The target was NADH dehydrogenase [ubiquinone] 1 alpha subcomplex subunit 2.

Target sequence: MAAAVVRGLGSALAKNLREIRIHVCQTSAASKGTRDFVEQHYVDLKRANADFPILVRECSGVEARLWARYDLGKERSVSLDNMSVDQVAQSLHTLVQAKP

Starting nanobody, numbered sequentially rather than by an antibody scheme: QVQLVESGGGVVQPGRSLRLSCAASGSSTIIRVMGWYRQAPGKQRELVASIDVRESSKNYADSVKGRFTISRDNSKNTMYLQMNSLKPEDTAVYYCYAFAMPISDSSYVSLKLYWGQGTQVTVSS

The predicted pose of the binder on its target:
């Protein structure tokens, strides 16, 4: 499921987005799906979107969160806490498809 | 800087086994994930298996589940891929990869990826 979502995104991240940021706790159960998503899918996303910033910040005790930056500095975010890998992938897809 | 060196590739008949090794060397960089990608002629590089060094959790591509096993020697910086019941469609260059998760309380960063040079696996009669 998540692999198919990532594959479907292909090289299209920069179409609507200017940057993605992922905030994640290195140890918490609530961040497990986000850590797994990065571990399993970061490489494919980055290879397909080599010039697109996909940034990660790992902090102790933080809520897992996905940020998207659009044109004109506009941003949206979504909590990733307690999400599965598939749910994280779907949240990314939703942000990529959004029109601010 | 991390360097990754693969070994164990070769030519084998269908149904046989190979074990790939990946030795990591270099600075004391904290590696969080190690794994294998493969690239068959004319195809894109695809994930085969990965292991989270810290949590010991493992991930496999559907095409290799039940046949391949990833493992890591806790006393060494060496990762293994046991490939059983090999099929002609497993023929590819296998690349070891790794990435670190840099610790930074104050900044977002791009993750640094390290790749080996690749080892050829050929499954044919």
């Amino acid at each position: 499921m998540a692999a198919a979502v990532v594959r479907g995104l292909g090289s299209a991240l920069a179409k609507n987005l200017r940057e993605i940021r992922i905030h994640v706790c290195q140890t918490s159960a609530a961040s497990k799906g986000t850590r797994d998503f990065v571990e399993q899918h970061y490489v494919d996303l980055k290879r397909a979107n080599a010039d697109f910033p996909i940034l990660v910040r790992e902090c102790s005790g933080v809520e897992a969160r996905l940020w998207a930056r659009y044109d004109l500095g506009k941003e949206r975010s979504v909590s990733l806490d307690n999400m599965s890998v598939d749910q994280v992938a779907q949240s990314l897809h939703t942000l990529v498809q959004a029109k601010p | 800087q991390v360097q990754l060196v693969e070994s164990g590739g070769g030519v084998v008949q269908p149904g046989r086994s190979l074990r790939l090794s990946c030795a990591a060397s270099g600075s004391s960089t904290i590696i969080r994930v190690m794994g294998w990608y493969r690239q068959a002629p004319g195809k894109q590089r695809e994930l085969v298996a990965s292991i989270d060094v810290r949590e010991s959790s493992k991930n496999y591509a559907d095409s290799v589940k039940g046949r391949f096993t990833i493992s890591r020697d806790n006393s060494k910086n060496t990762m293994y891929l046991q490939m059983n019941s090999l099929k002609p469609e497993d023929t590819a260059v296998y690349y070891c990869y790794a990435f670190a998760m840099p610790i930074s309380d104050s900044s977002y960063v791009s993750l640094k990826l390290y790749w080996g040079q690749g080892t050829q696996v050929t499954v044919s009669s």

All structures and outcomes here were predicted computationally, and none was tested in the laboratory.

## Mutant 1

The pair p.Asp52Arg + p.Val109Phe ranked far worse than the starting design, which remained the current lead. Binder Asp52 in CDR2 had sat near the similarly charged target Glu39, while Val109 in CDR3 had hydrogen-bonded, backbone to backbone, with target Val56. Arginine might seem a natural partner for glutamate, but the mutant could not be placed reliably, leaving the cause open.

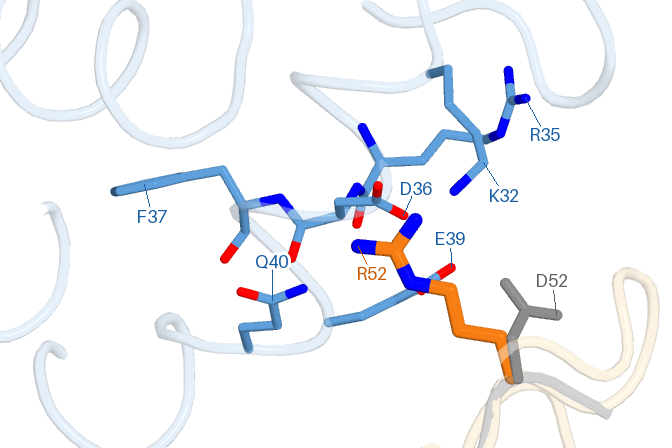
The swap p.Asp52Arg overlaid on the earlier pose, with the old side chain gray, the new one orange, and target residues including Arg35 and Glu39 blue. Each close-up shows one of several predicted models, with close polar atoms joined by dashes; the discussion ignores those that don't recur across predictions.

## Mutant 2

The calculation strongly disfavored p.Asp52Asn + p.Ser110Tyr. Neutral binder Asn52 only grazed target Glu39. In CDR3, Tyr110 reached further than serine, lying against target Leu55 and Arg57 and hydrogen-bonding to the latter. However, binder Tyr108 lost target Arg21, His23 and Val56, so the new contacts may have come at the expense of more useful ones.

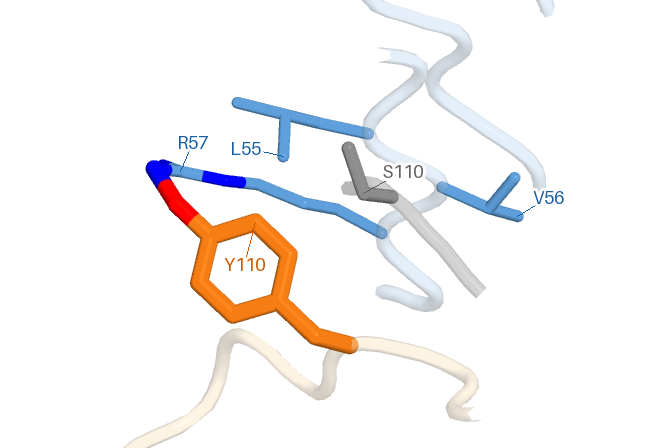
The swap p.Ser110Tyr beside target Leu55 and Arg57, with the old binder overlaid on the new pose.

## Mutant 3

With p.Tyr108Met + p.Leu113Glu, the modelled interaction got much weaker. In CDR3, Tyr108 had covered target Arg21, His23 and Leu55 through Arg57, and Leu113 had rested on target Tyr42 and Val43. No dependable pose emerged. Losing a ring and putting a charge against nonpolar surface were both plausible costs.

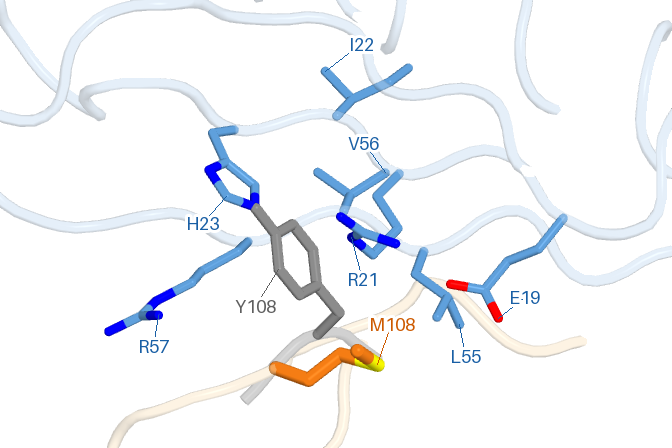
The swap p.Tyr108Met among target Arg21, His23, Leu55 and Arg57.

## Mutant 4

Together, p.Asp52Phe + p.Phe99Gly were predicted to be very harmful. Binder Phe99 in CDR3 had leaned on target Val38 and Glu39, and glycine left no side chain to fill that space. Binder Phe52 meanwhile replaced a small acid near target Glu39 with a bulky ring. The complex was too uncertain to separate these effects.

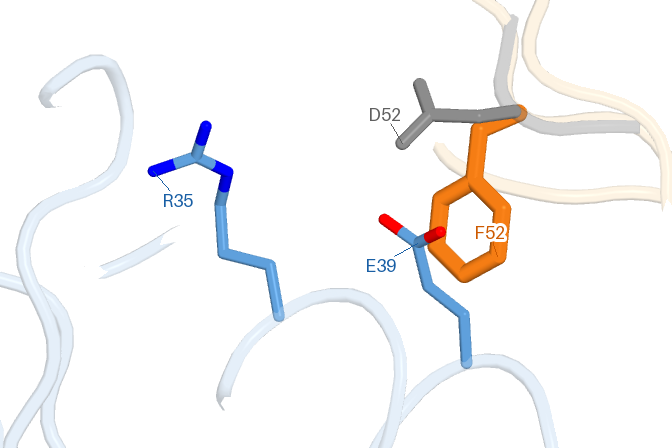
The swap p.Asp52Phe near target Arg35 and Glu39, superposed on the earlier pose.

## Mutant 5

The combination p.Arg54His + p.Val109Phe ranked far worse. Binder Arg54 in CDR2 had only brushed target Gln26, whereas binder Val109 had paired with the target strand at Val56. Both mutants containing Phe109 lacked a reliable pose, hinting that the ring suited this position poorly, although it was never tried alone.

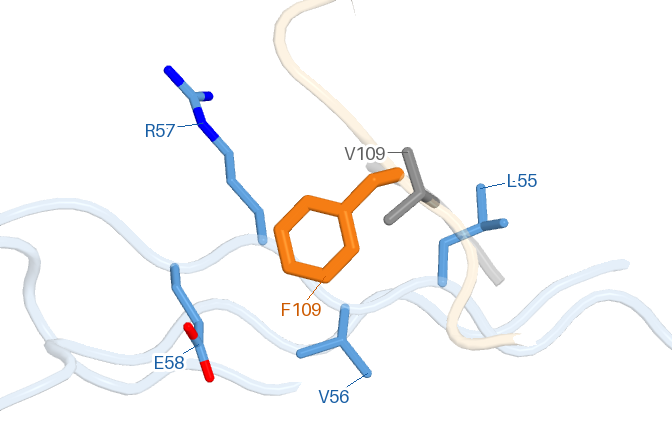
The swap p.Val109Phe alongside target Leu55 through Glu58.

## Mutant 6

The swaps p.Tyr108Trp + p.Val109Leu were expected to hurt badly. They enlarged neighboring CDR3 residues that had lain along the target strand around Val56, and no trustworthy arrangement resulted. Valine branches close to the backbone and favors an extended chain, so leucine may have supported the strand pairing less well.

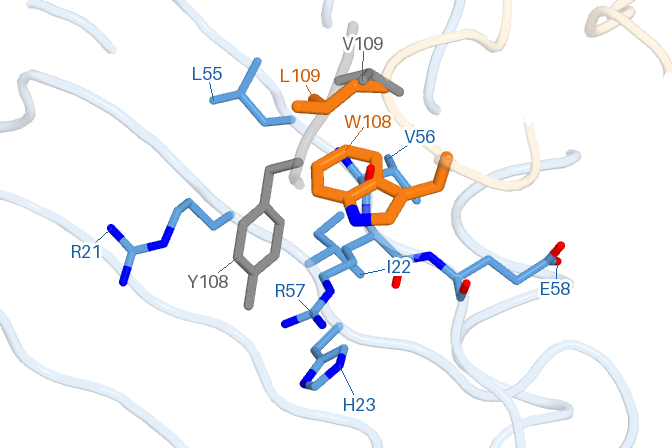
The swaps p.Tyr108Trp + p.Val109Leu on the earlier pose, near target His23 and Val56.

## Mutant 7

On its own, p.Leu111Lys made the modelled interaction much weaker. Leu111 in CDR3 had nestled against target Tyr42 and Val56, with its backbone hydrogen-bonded to that tyrosine. The mutant's placement was uncertain, but the likely problem was the cost of removing water from a charged lysine at a hydrophobic site.

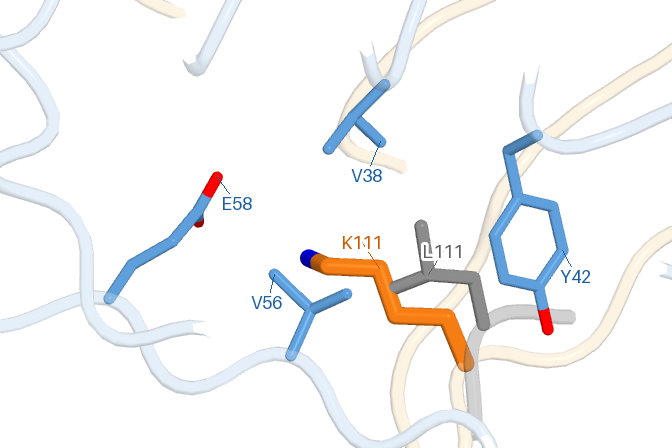
The swap p.Leu111Lys with target Val38, Tyr42 and Val56.

## Mutant 8

The pair p.Asp52Ser + p.Tyr108Trp ranked about the same and was not kept. Binder Ser52 replaced a like-charge approach to target Glu39 with a hydrogen bond. Binder Trp108 retained tyrosine's partners and added target Ile22. Possibly offsetting these gains, binder Leu113 lost target Tyr42, binder Trp115 lost target Val43, and binder Glu55 approached the similarly charged target Asp36. Tryptophan could evidently be accommodated, which cast more suspicion on Leu109 in mutant 6.

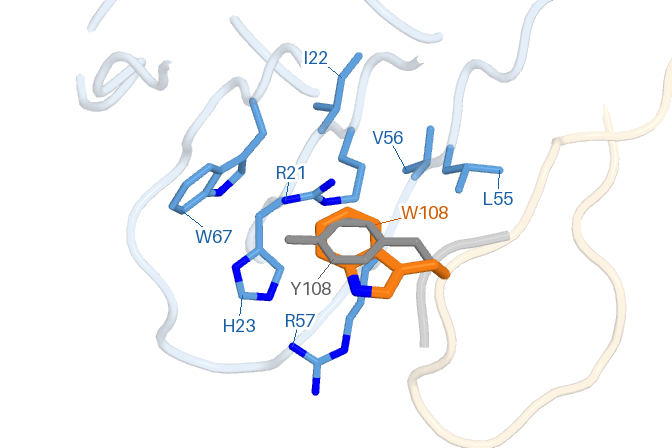
The swap p.Tyr108Trp with target Arg21 through His23 and Leu55 through Arg57.

## Mutant 9

Tried alone, p.Tyr108Met was heavily disfavored by the calculation. Binder Met108 still touched target His23 and Arg57 but no longer reached Arg21, Leu55 or Val56. A flexible hydrophobic chain apparently could not replace a broad ring lying across the target's strands. This swap could therefore explain much of mutant 3, leaving the effect of binder Glu113 unresolved.

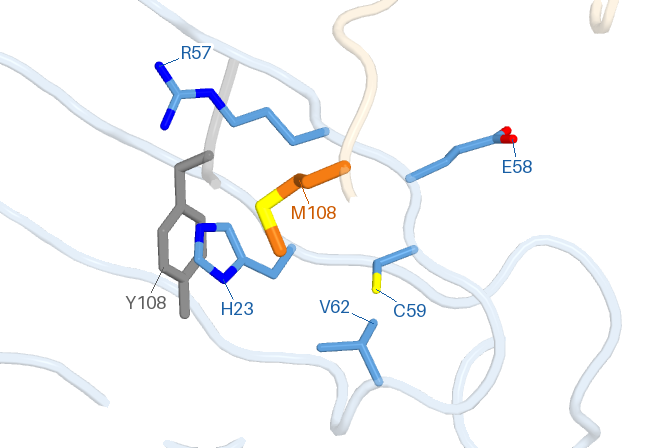
The swap p.Tyr108Met near target His23 and Arg57, with the old binder fitted onto the new pose.

## Mutant 10

The single swap p.Phe99Leu ranked better and became the current lead. Where binder Phe99 had contacted target Val38 and Glu39, Leu99 settled against target Tyr42. The backbone of binder Asp52 gained a hydrogen bond to target Glu39, while binder Leu113 lost target Tyr42. The smaller, still hydrophobic side chain may have fitted this helical surface more comfortably.

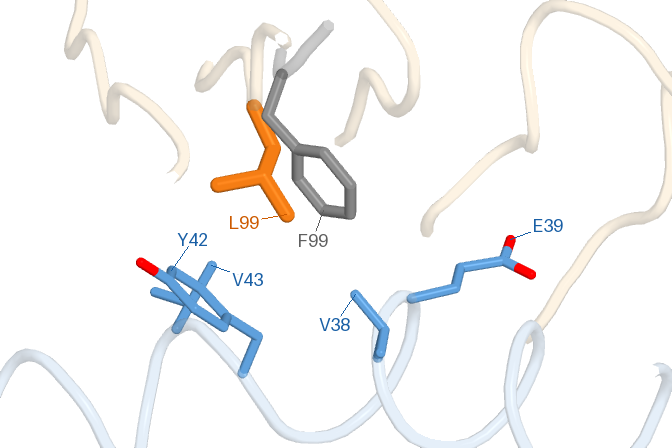
The swap p.Phe99Leu with target Val38, Glu39, Tyr42 and Val43.

## Mutant 11

Against the new lead, p.Thr29Ser + p.Val109Leu ranked worse. Position 29 in CDR1 had no consistent target contact either way. Binder Leu109 lost the backbone bond to target Val56, which bonded instead to binder Ser110 and Leu111. Binder Ser106 also lost a hydrogen bond to target Arg57, suggesting that CDR3 had slipped along the strand.

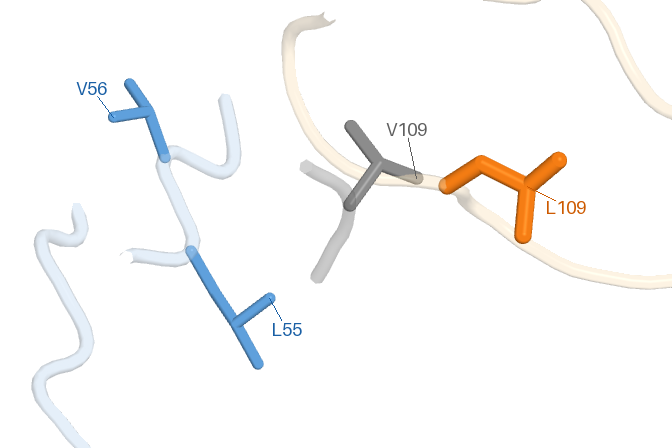
The swap p.Val109Leu beside target Leu55 and Val56.

## Mutant 12

The modelled interaction got far weaker with p.Arg32Tyr + p.Tyr108Trp, and the binder had no reliable placement. Arg32 in CDR1 had formed a salt bridge with target Glu58, which neutral tyrosine could not reproduce. Since binder Trp108 had been tolerated over the strands in mutant 8, the missing charge was the likelier cause.

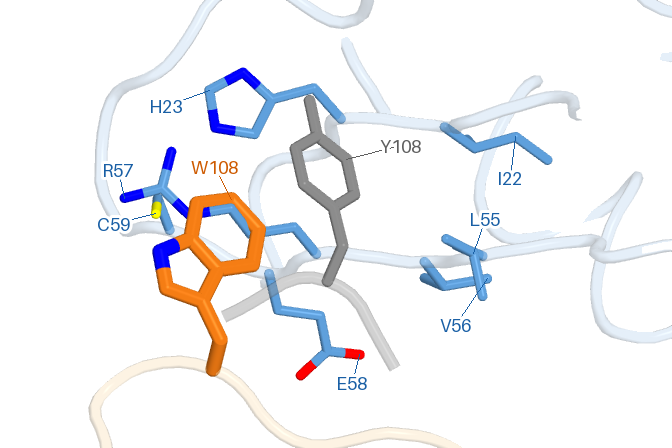
The swap p.Tyr108Trp superposed on the earlier pose, near target Ile22, His23 and Arg57.

## Mutant 13

The swap p.Asn59Ser was predicted to be harmless, but brought no gain and was left out. In CDR2, Ser59 touched target Gln40 as asparagine had, suggesting that either small polar residue sufficed. The backbone bond from binder Asp52 to target Glu39 disappeared without evident cost.

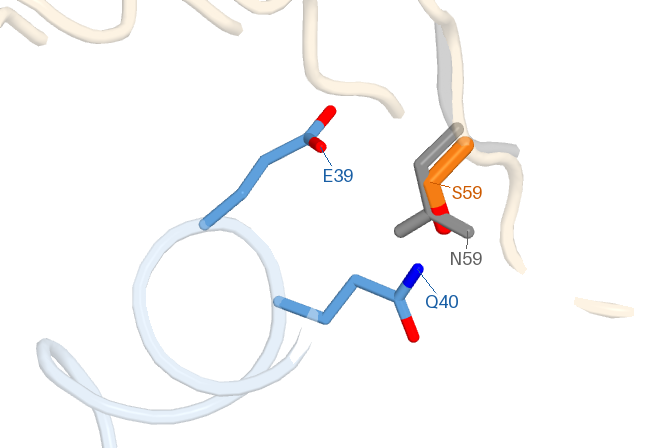
The swap p.Asn59Ser next to target Glu39 and Gln40.

## Mutant 14

Introducing p.Ser57Tyr was expected to hurt greatly. Ser57 in CDR2 had scarcely reached target Glu39, whereas tyrosine lay against target Lys32. Binder Asp52 lost its backbone bond, but that had been harmless in mutant 13. The contacts did not explain so large a drop.

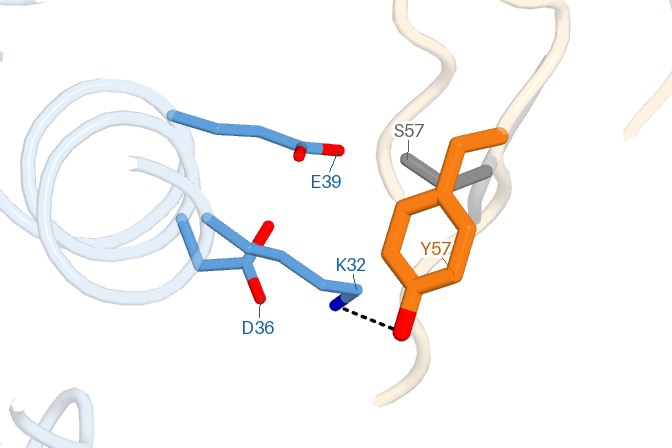
The swap p.Ser57Tyr with target Lys32, Asp36 and Glu39.

## Mutant 15

The ranking was essentially unchanged by p.Ser107Ala, which was not carried forward. Both serine and alanine at this CDR3 position only skimmed target Val56 and Arg57, so the hydroxyl seemed dispensable.

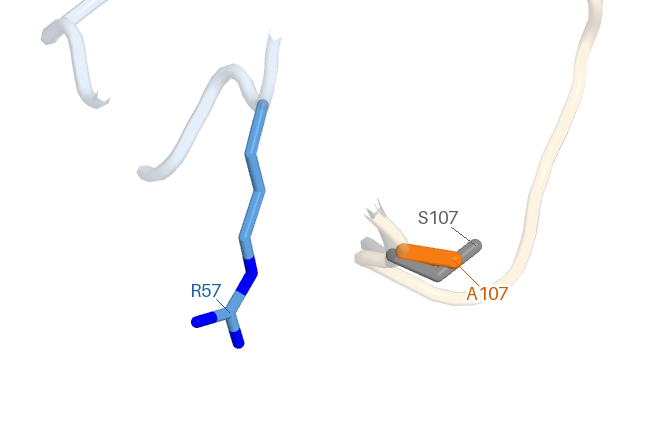
The swap p.Ser107Ala near target Arg57.

## Mutant 16

The calculation disfavored p.Arg54Leu + p.Glu55Ser. In the current lead, binder Arg54 and Glu55 formed salt bridges with target Glu58 and Arg35, respectively. Leucine merely grazed target Gln26, and serine found no lasting partner. Removing complementary charges from CDR2 probably caused the decline, though neither swap was isolated.

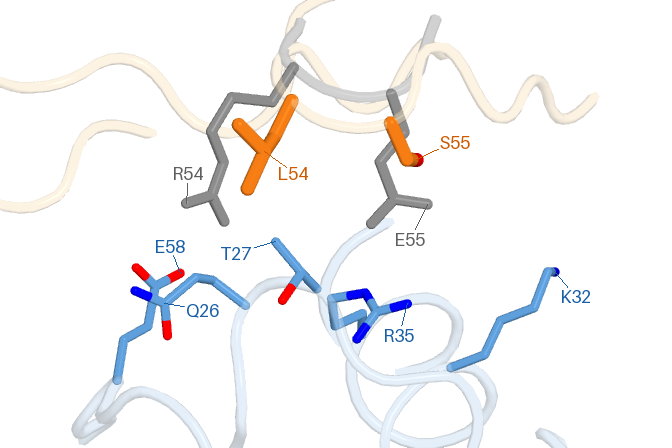
The swaps p.Arg54Leu + p.Glu55Ser among target Gln26, Arg35 and Glu58.

## Mutant 17

With p.Glu55Asp + p.Ile103Arg, the modelled interaction got stronger, and both swaps joined the current lead. The shorter binder Asp55 formed a salt bridge with target Lys32 in place of Arg35, and binder Ser57 gained a hydrogen bond to the same lysine. Position 103 in CDR3 had no persistent target contact before or after. The polar rearrangement offered the more visible explanation, but a contribution from binder Arg103 could not be excluded.

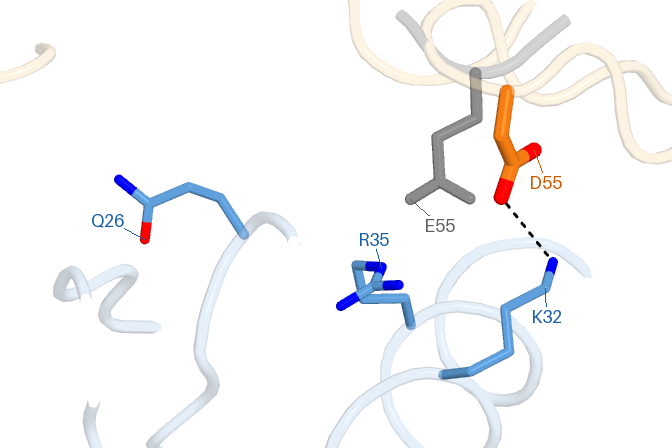
The swap p.Glu55Asp with target Gln26, Lys32 and Arg35.

## Mutant 18

The pair p.Tyr108Trp + p.Leu113Val was predicted to be helpful and was adopted. Binder Trp108 kept target Arg21 and Leu55 through Arg57, while its larger ring system added Ile22 and His23. Binder Val113 still met target Val43, although binder Leu99 no longer did. Broader coverage of the strands may have helped, but tryptophan had brought no net gain with other partners, so it could not take sole credit.

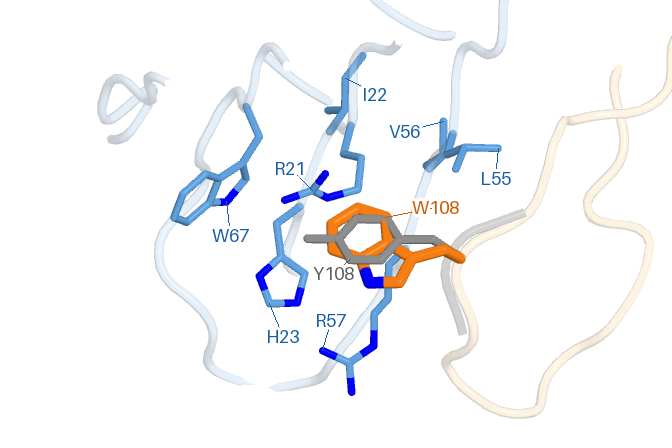
The swap p.Tyr108Trp amid target Arg21, Ile22, His23 and Leu55 through Arg57.

## Mutant 19

The swaps p.Ser106Gly + p.Ser110Val ranked far worse and were dropped. Ser106 in CDR3 had hydrogen-bonded through its backbone to target Arg57, and through its hydroxyl to the backbone of target Glu58. Glycine lost these bonds, hardly touched target Cys59, and may have loosened the loop. Binder Val110 gained contact with target Leu55, but as in mutant 2, a larger residue there accompanied a poorer result.

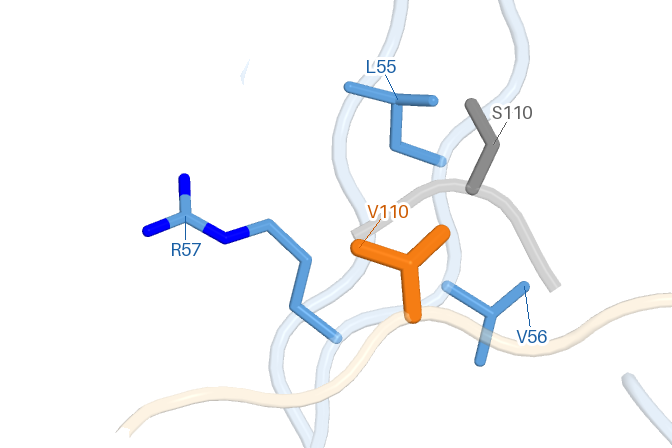
The swap p.Ser110Val beside target Leu55 through Arg57, with the old binder overlaid on the new pose.

## The resulting design

Mutant 18 was the best design overall and ranked far better than the start, with a confidently predicted interface. It carried p.Glu55Asp + p.Phe99Leu + p.Ile103Arg + p.Tyr108Trp + p.Leu113Val.

Final sequence: QVQLVESGGGVVQPGRSLRLSCAASGSSTIIRVMGWYRQAPGKQRELVASIDVRDSSKNYADSVKGRFTISRDNSKNTMYLQMNSLKPEDTAVYYCYALAMPRSDSSWVSLKVYWGQGTQVTVSS

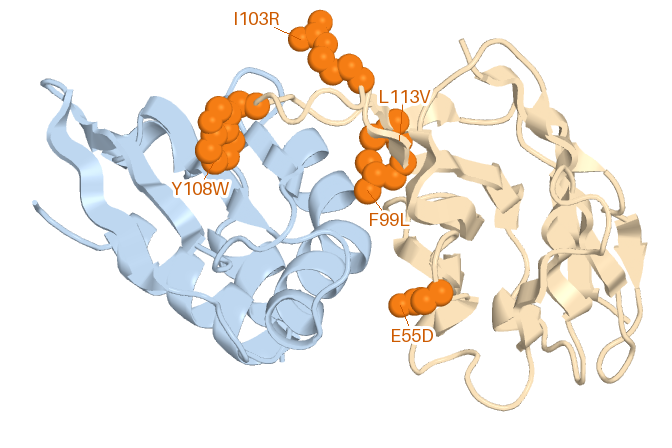
The final complex, with the target pale blue, the binder pale orange, and side chains differing from the start as orange spheres.

## What the predictions favored

Along the target's strands, the predictions favored a broad aromatic at binder position 108, either tryptophan or tyrosine, and Val109 with its backbone paired to target Val56. The best design also kept the hydrogen bonds of binder Ser106 and a small serine at 110.

Against the helical patch at target Tyr42 and Val43, they favored moderately sized aliphatic side chains: binder Leu99, Leu111, and valine or leucine at 113. Binder Tyr37, Tyr97 and Trp115 completed the contact with target Val43.

At the polar sites, the favored designs kept complementary charges, with binder Arg32 and Arg54 facing target Glu58 and an acid at binder position 55. In the best design, that acid and binder Ser57 shared target Lys32. Binder positions 59 and 107 tolerated small substitutions.

The clearest binder swaps to avoid, each strongly disfavored alone, were methionine at 108, lysine at 111 and tyrosine at 57. Larger residues at 109 or 110, glycine at 99 or 106, and removal of the salt bridges also looked costly, though that evidence came only from paired swaps.